Designing a minibinder against a Planctomycetota phosphoesterase

The surface we are looking at belongs to a phosphoesterase from Planctomycetota, and it is made of two helical stretches and their neighbouring loops. Glycines leave its backbone exposed, an alanine, a leucine and a tyrosine offer nonpolar surface, and charged side chains lie alongside.

Here is the target: MQLAVRLFTRHYARVKLGILSDSHGRHERTNKAVQLLLANGASELAHCGDIETEQVIDQLAGITAHLVFGNCDPDWRVLSRYALGLGVLVQHPLARFECGGRAFAMTHGHDSDCVAAALKEGVDYLLHGHTHVCRDERHGATRIINPGALHRASEFTVALLDTDSDELQFLVVA

And here is our starting binder, 64 residues long: MKYTIEDVKAEQKKINAQLRELVKIKPKLSEEGQKEADRQKQILKGEVKKFTKIYEKLEEEAAQ

Folding the sequences together gives this model.
Amino acid sequence: MQLAVRLFTRHYARVKLGILSDSHGRHERTNKAVQLLLANGASELAHCGDIETEQVIDQLAGITAHLVFGNCDPDWRVLSRYALGLGVLVQHPLARFECGGRAFAMTHGHDSDCVAAALKEGVDYLLHGHTHVCRDERHGATRIINPGALHRASEFTVALLDTDSDELQFLVVA
Amino acid sequence: MKYTIEDVKAEQKKINAQLRELVKIKPKLSEEGQKEADRQKQILKGEVKKFTKIYEKLEEEAAQ
Repeated sequence: MQLAVRLFTRHYARVKLGILSDSHGRHERTNKAVQLLLANGASELAHCGDIETEQVIDQLAGITAHLVFGNCDPDWRVLSRYALGLGVLVQHPLARFECGGRAFAMTHGHDSDCVAAALKEGVDYLLHGHTHVCRDERHGATRIINPGALHRASEFTVALLDTDSDELQFLVVA
Repeated sequence: MKYTIEDVKAEQKKINAQLRELVKIKPKLSEEGQKEADRQKQILKGEVKKFTKIYEKLEEEAAQ
């Protein structure tokens, strides 16, 4: 107990993760989404793909952000170089990272083999997009989250995850 | 340009650290300070993009 508390203090900074997806080139709405997440205490971001433009990536500048590309990102290697230049953490088509002491996998969701591989790894959270529909479900010990979309959806949404409490909120983007 | 790929990555890392600091401090600034922080952020983003173009040219040269 006491050793675990000291290790958590050293290894697991309290982090709220902002999750967004499916921007489809809408950089102004993506900016609003990012500002909403920051205003609600997010210190890290995860973008689940379908970026399409450098202008969407620009909205992640100066923030610790993880990014994958989706099926609407055919020139993802060019976008990846751009994102890496801005310090965005790119791992495509499957990202693996730790945030707040929790294990994450992230993939866009259009490639069922990538989804299956991520689930087999036994991570705490699997993040995805693609369907443009909010999702918060369990598959075994893994929590599967889709933040919704910033384009072609009845409501535009992002998700805010408190990695300490495991509380998840969906936030509507105007 | 007399940059190596290593030089470009080092410069981008320095600029991105400044961008992160600006995002962190901006909410603590006055209204005038926040406008200046936004202006500085745009300048720094432009510099990172210039280095990204240099990186692309260096990769093209290495592929010859």

The binder's first helix lies against the target's Gly62, Gly85 and Leu86, while its second runs past the target's Ala61, Asp58 and Tyr82 toward Arg81. Every structure you will hear about is predicted, and every outcome is computed from its interface rather than measured. Each design mutates the best binder so far, which we call the parent, and mutations carry forward only if the design beats it.

1. We begin with Val23Tyr/Tyr55Glu. Val23 rests on the target's Gly62, and Tyr55 lies against the target's Arg81 and hydrogen-bonds to it. Grafting the pair onto the parent greatly loosens its predicted grip, and the binder can no longer be placed reliably. Tyrosine may crowd the target's loop, or losing the ring at 55 may matter; we cannot separate the two.

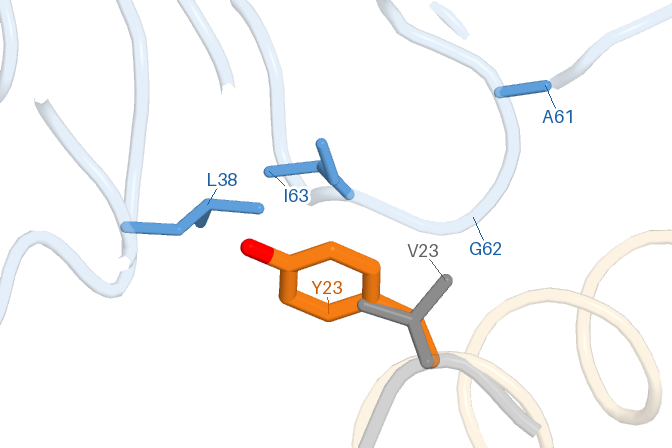
Val23Tyr laid onto the parent's pose, with the old side chain in gray, the new one in orange, and the target's Leu38, Ala61, Gly62 and Ile63 in blue. In every panel, a dashed line is a polar contact in that particular model; the text counts only contacts that most of the models share.

2. Next is Arg20Gln/Tyr55Asn. Arg20, on the first helix, touches the target's Gly62, and Tyr55, on the second, meets the target's Arg81. Computed against the parent, the outcome is negative for binding. Gln20 still reaches Gly62, but Asn55 has no lasting contact, so suspicion falls on the missing tyrosine, though Gln20 may contribute.

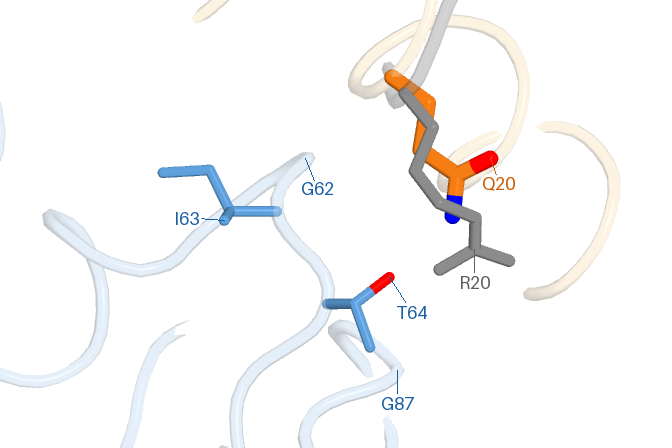
Arg20Gln beside the target's Gly62, Ile63, Thr64 and Gly87.

3. Leu19Ile changes a first-helix residue that only grazes the target's Gly62. Its predicted consequence for complex formation is a large loss, with no dependable binding arrangement. So faint a contact does not explain this. Perhaps isoleucine, which branches closer to the backbone, disturbs the packing between the binder's own helices.

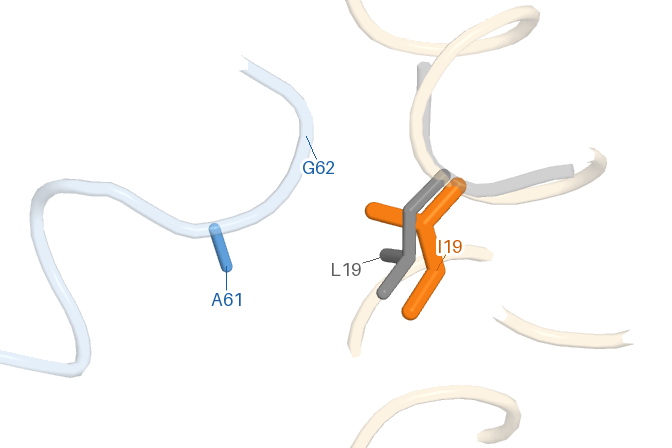
Leu19Ile laid onto the parent's pose, near the target's Ala61 and Gly62.

4. Leu19Ile/Tyr55Phe repeats that mutation near the target's Gly62 and removes the hydroxyl from the tyrosine that hydrogen-bonds to the target's Arg81. This variant's modelled affinity is far lower than the parent's, and its position on the target is uncertain. Since Leu19Ile does as much alone, we learn little about phenylalanine.

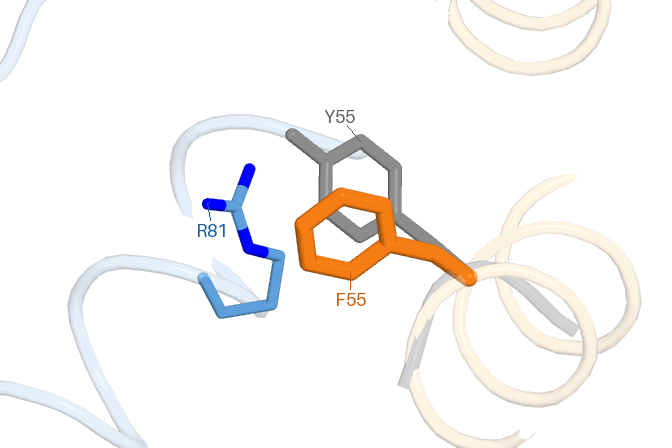
Tyr55Phe laid onto the parent's pose, beside the target's Arg81.

5. Now take Asn16Phe/Tyr55Met. Asn16, on the first helix, hydrogen-bonds to the backbone of the target's Gly85 and leans on its Leu86, while Tyr55 holds the target's Arg81. Scoring the pair suggests much poorer predicted binding, and no convincing complex emerges. A phenylalanine side chain cannot make that backbone hydrogen bond, which is a plausible cause, although Met55 may share the blame.

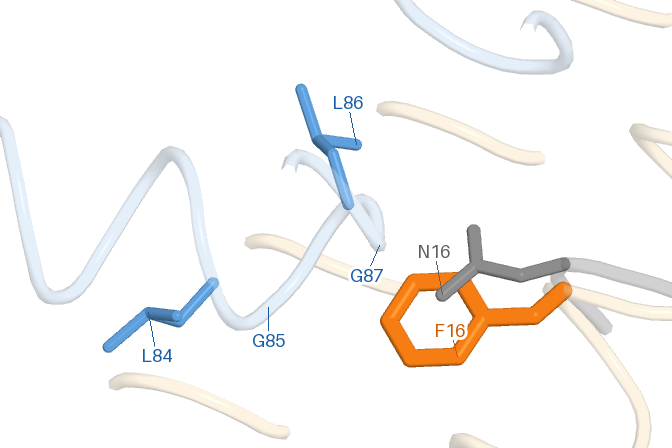
Asn16Phe with the target's Leu84, Gly85, Leu86 and Gly87.

6. Tyr55Arg/Glu59Lys changes two partners of the target's Arg81: the tyrosine lying against it and the glutamate forming a salt bridge with it. Putting these into the parent sharply weakens its modelled hold, leaving no trustworthy pose. The likely reason is repulsion, since two new positive charges would face an arginine.

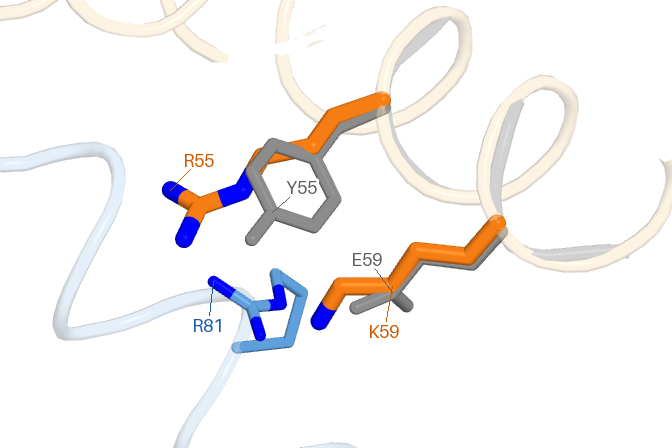
Tyr55Arg/Glu59Lys laid onto the parent's pose, around the target's Arg81.

7. Lys28Leu alters a first-helix residue that has no persistent contact with the target. The computed outcome is about flat for binding, so we keep the parent. Leucine finds no steady partner either, presumably because this position lies outside the interface.

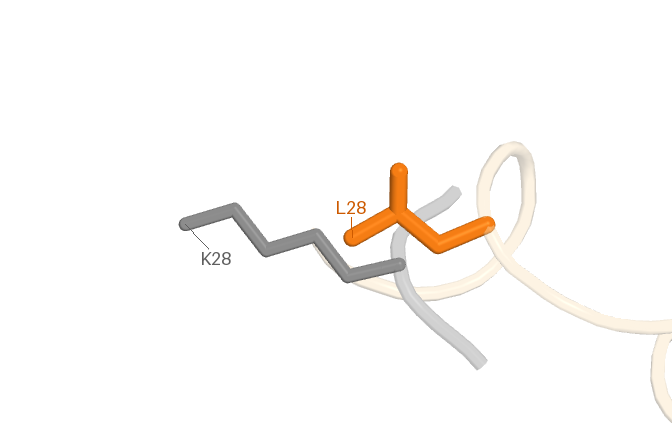
Lys28Leu, with no target residue near enough to draw.

8. Thr52Tyr replaces a second-helix threonine that sits against the target's Arg81. For complex formation, the prediction is a large loss. The binder finds no clear placement, and we may infer that the space that takes a threonine is too tight for an aromatic ring.

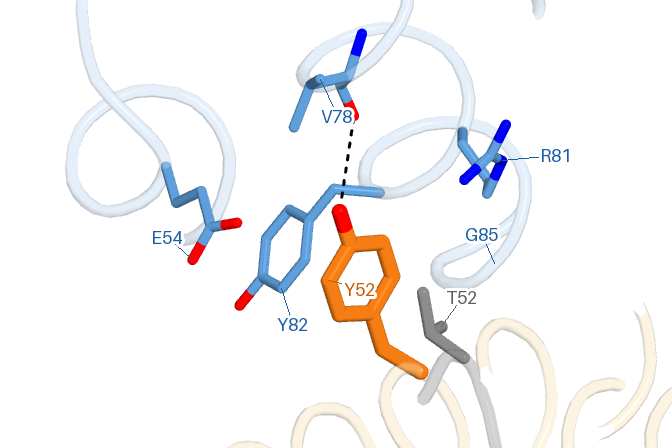
Thr52Tyr among the target's Glu54, Val78, Arg81, Tyr82 and Gly85.

9. In Glu32Lys/Lys45Phe, both on the second helix, Glu32 has no regular target partner, while Lys45 touches the target's Ala61. The variant's predicted affinity is far higher than the parent's, and it becomes our new parent. Phe45 spreads across the target's Asp58, Ala61 and Leu86, whereas Lys32 stays unengaged. Elsewhere the binder's Lys49, initially paired with the target's Asp58, gains a salt bridge to the target's Glu54, and the binder's Glu59 loses its bridge to Arg81. A ring covering nonpolar surface is the likeliest explanation, but neither mutation is tested alone.

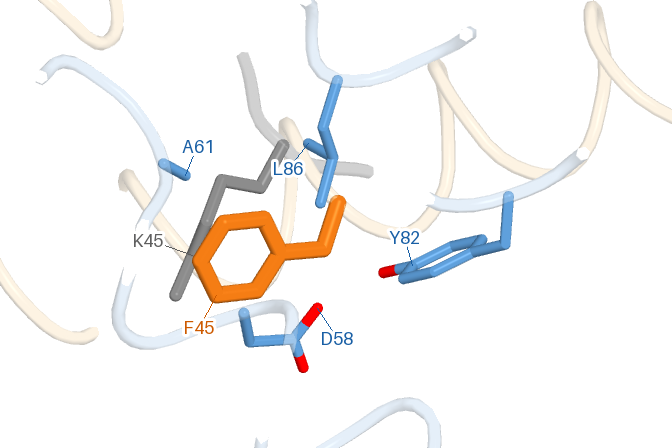
Lys45Phe with the target's Asp58, Ala61, Tyr82 and Leu86.

10. Val48Tyr takes us one turn along the helix, where valine nestles against the target's Gly85 and Leu86. Grafting it onto the new parent greatly loosens the predicted grip, and no reliable pose remains. The helices probably approach too closely at that glycine to admit a tyrosine.

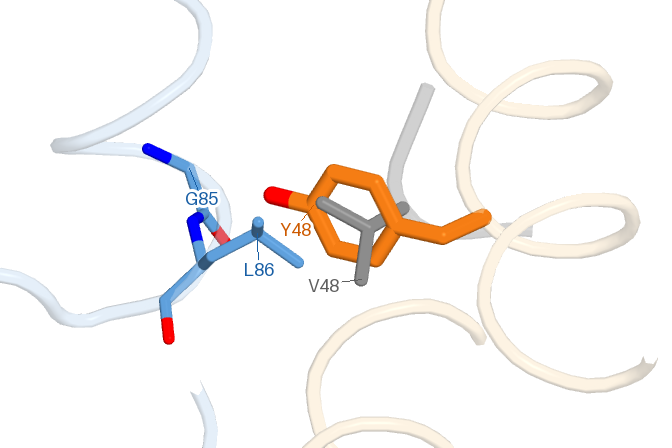
Val48Tyr facing the target's Gly85 and Leu86.

11. Val48Gln replaces the same valine, on the target's Gly85 and Leu86, with a flexible polar side chain. Computed against the parent, it is strongly negative for binding. Yet Gln48 keeps both contacts and adds a hydrogen bond to the Gly85 backbone. That bond may not repay the cost of burying an amide, and both substitutions here point to a preference for something compact and nonpolar.

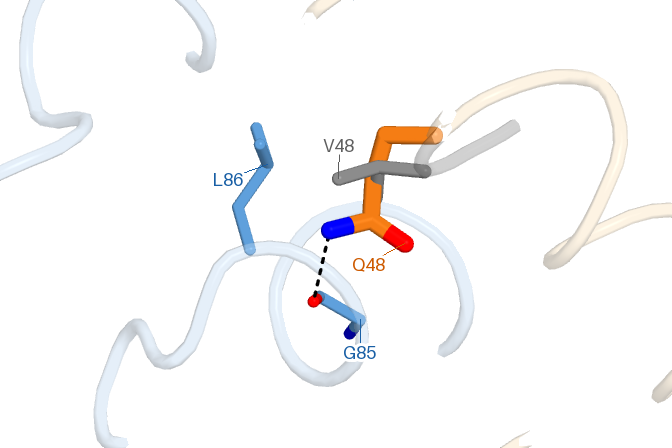
Val48Gln facing the target's Gly85 and Leu86.

12. With Gln12Leu/Phe45Met, we change a first-helix glutamine touching the target's Gly85 and the ring covering its Asp58, Ala61 and Leu86. The modelled consequence is a loss in binding. Leu12 still touches Gly85, but Met45 misses Leu86. The binder's Lys49 and Glu56 lose their salt bridges to the target's Glu54 and Arg81, respectively, while the binder's Glu59 regains its own. Reduced coverage at 45 may be responsible, though Leu12 cannot be cleared.

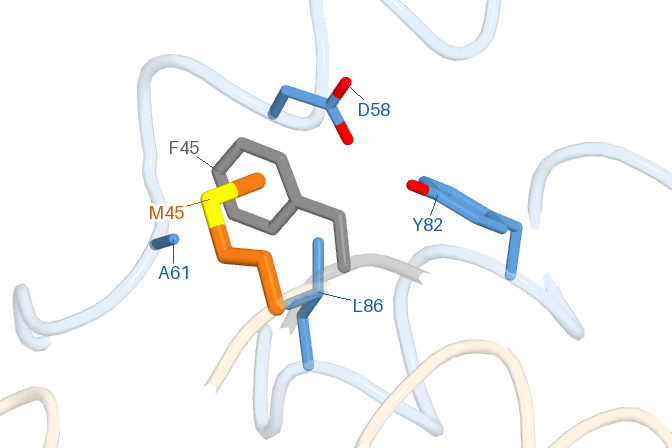
Phe45Met with the target's Asp58, Ala61, Tyr82 and Leu86.

13. Lys49Gln changes the lysine that forms a salt bridge with the target's Glu54 and lies along its Tyr82. The expected affinity is far lower than the parent's. Gln49 stays on Tyr82 and hydrogen-bonds to Glu54, and the binder's Val48, Tyr55 and Glu59 even pick up contacts. Apparently none of this makes up for the charge pair.

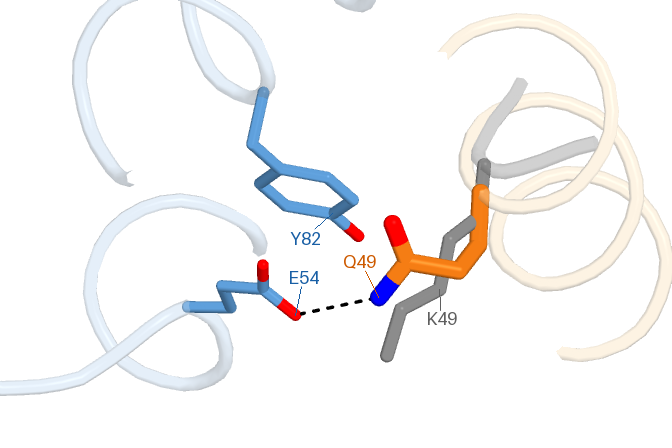
Lys49Gln beside the target's Glu54 and Tyr82.

14. Lys49Ser/Glu59Lys shortens that same partner of the target's Glu54 and Tyr82, and reverses the charge of a glutamate that now only brushes the target's Arg81. The calculation suggests much poorer binding, with no settled placement. This fits a need for lysine at 49, although repulsion between Lys59 and Arg81 could add to it.

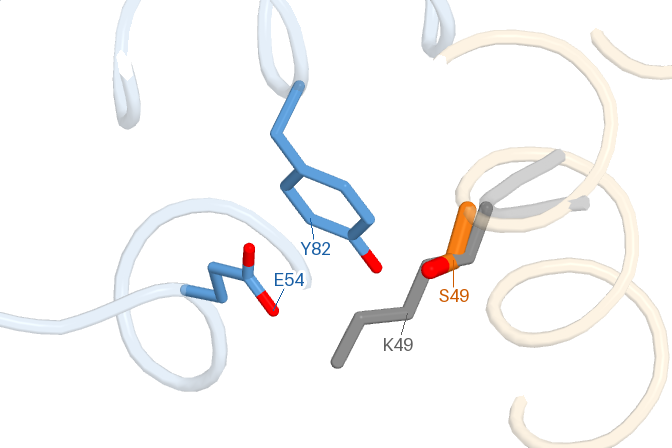
Lys49Ser laid onto the parent's pose, beside the target's Glu54 and Tyr82.

15. Glu56Met replaces a second-helix glutamate that both presses on the target's Arg81 and forms a salt bridge with it. Adding it to the parent improves the predicted grip, so we carry it forward. Met56 stays against Arg81 without the bridge. Meanwhile the binder's Lys49, Thr52 and Tyr55 gain contacts with the target's Glu54, Tyr82 and Arg81, respectively, the last a hydrogen bond. Methionine may suit the arginine's hydrocarbon stem and let its neighbours settle closer.

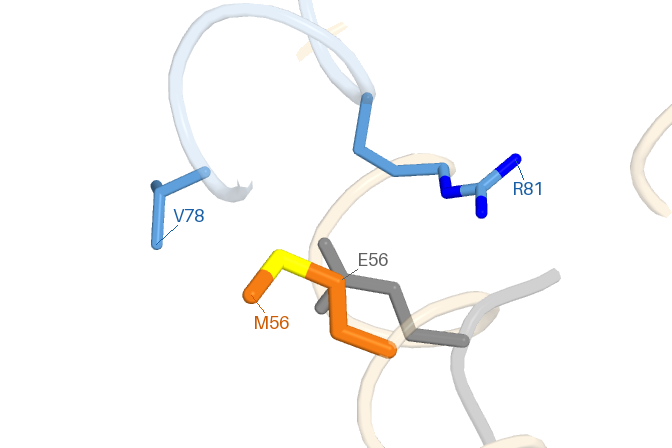
Glu56Met near the target's Val78 and Arg81.

16. Consider Thr52Ala/Tyr55Leu. Thr52 now touches the target's Arg81 and Tyr82, and Tyr55 both rests on and hydrogen-bonds to that arginine. Computed against the parent, the result is negative for binding. Both replacements still touch Arg81, but Ala52 misses Tyr82 and Leu55 offers no hydrogen bond. Either loss could account for the decline.

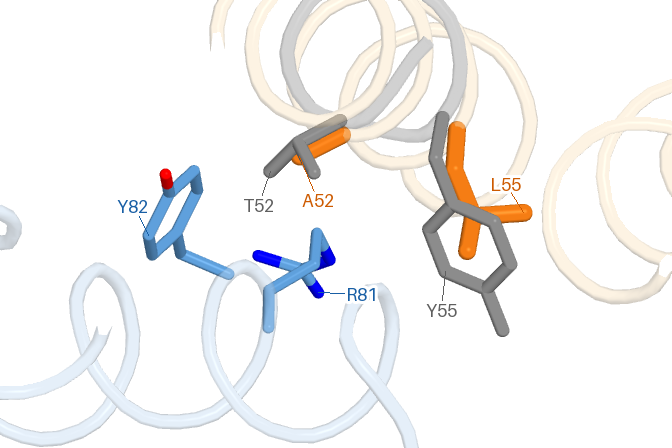
Thr52Ala/Tyr55Leu with the target's Arg81 and Tyr82.

17. Phe45Leu/Tyr55Arg exchanges two rings, one on the target's Asp58, Ala61 and Leu86, the other on its Arg81. The predicted effect on complex formation is a loss. Leu45 keeps only Leu86, Arg55 has no stable partner, and the binder's Gln12, Lys49 and Thr52 also give up some packing. Probably leucine covers too little, arginine is repelled by arginine, or both.

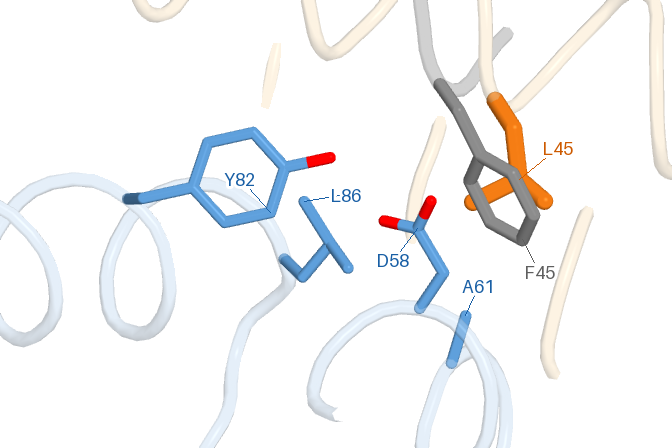
Phe45Leu with the target's Asp58, Ala61, Tyr82 and Leu86.

The best overall is therefore design 15, which carries Glu32Lys/Lys45Phe/Glu56Met. It is predicted to bind far better than the starting binder, and its interface is modelled with confidence.

Here is its sequence: MKYTIEDVKAEQKKINAQLRELVKIKPKLSEKGQKEADRQKQILFGEVKKFTKIYMKLEEEAAQ

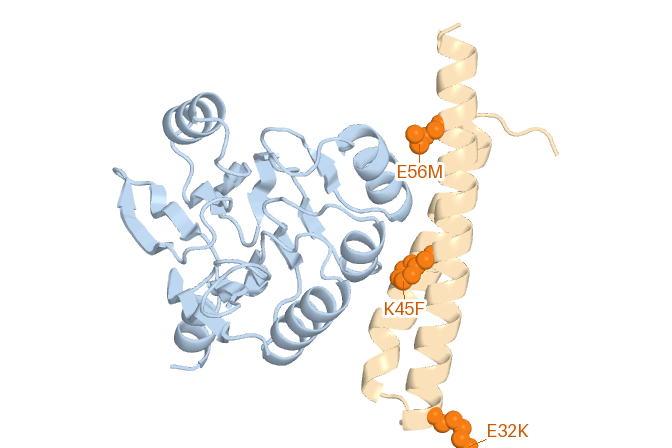
The whole final complex, with the target in pale blue, the binder in pale orange, and the side chains of Glu32Lys/Lys45Phe/Glu56Met as orange spheres.

So what does this target want from a binder? Along the second helix, the predictions favor a broad aromatic side chain at 45, spanning the target's Asp58, Ala61 and Leu86; methionine and leucine cover less, though each comes with another mutation. They favor a compact nonpolar residue at 48, against the target's Gly85 and Leu86, and a long, positively charged one at 49, lying over its Tyr82 to reach Glu54. Around the target's Arg81, the preferred arrangement is a modest threonine at 52, a hydrogen-bonding tyrosine at 55 and a nonpolar methionine at 56, with Glu59 supplying a salt bridge in the final model.

On the first helix, the predictions favor keeping Asn16, with its hydrogen bond to the target's backbone, and Leu19, despite its slight contact. Gln12, Arg20 and Val23 complete the packing against the target's glycines. What the predictions discourage is a bulky ring at 48 or 52, glutamine at 48, loss of the charge at 49 and, on the evidence of paired mutations, positive charge beside the target's Arg81.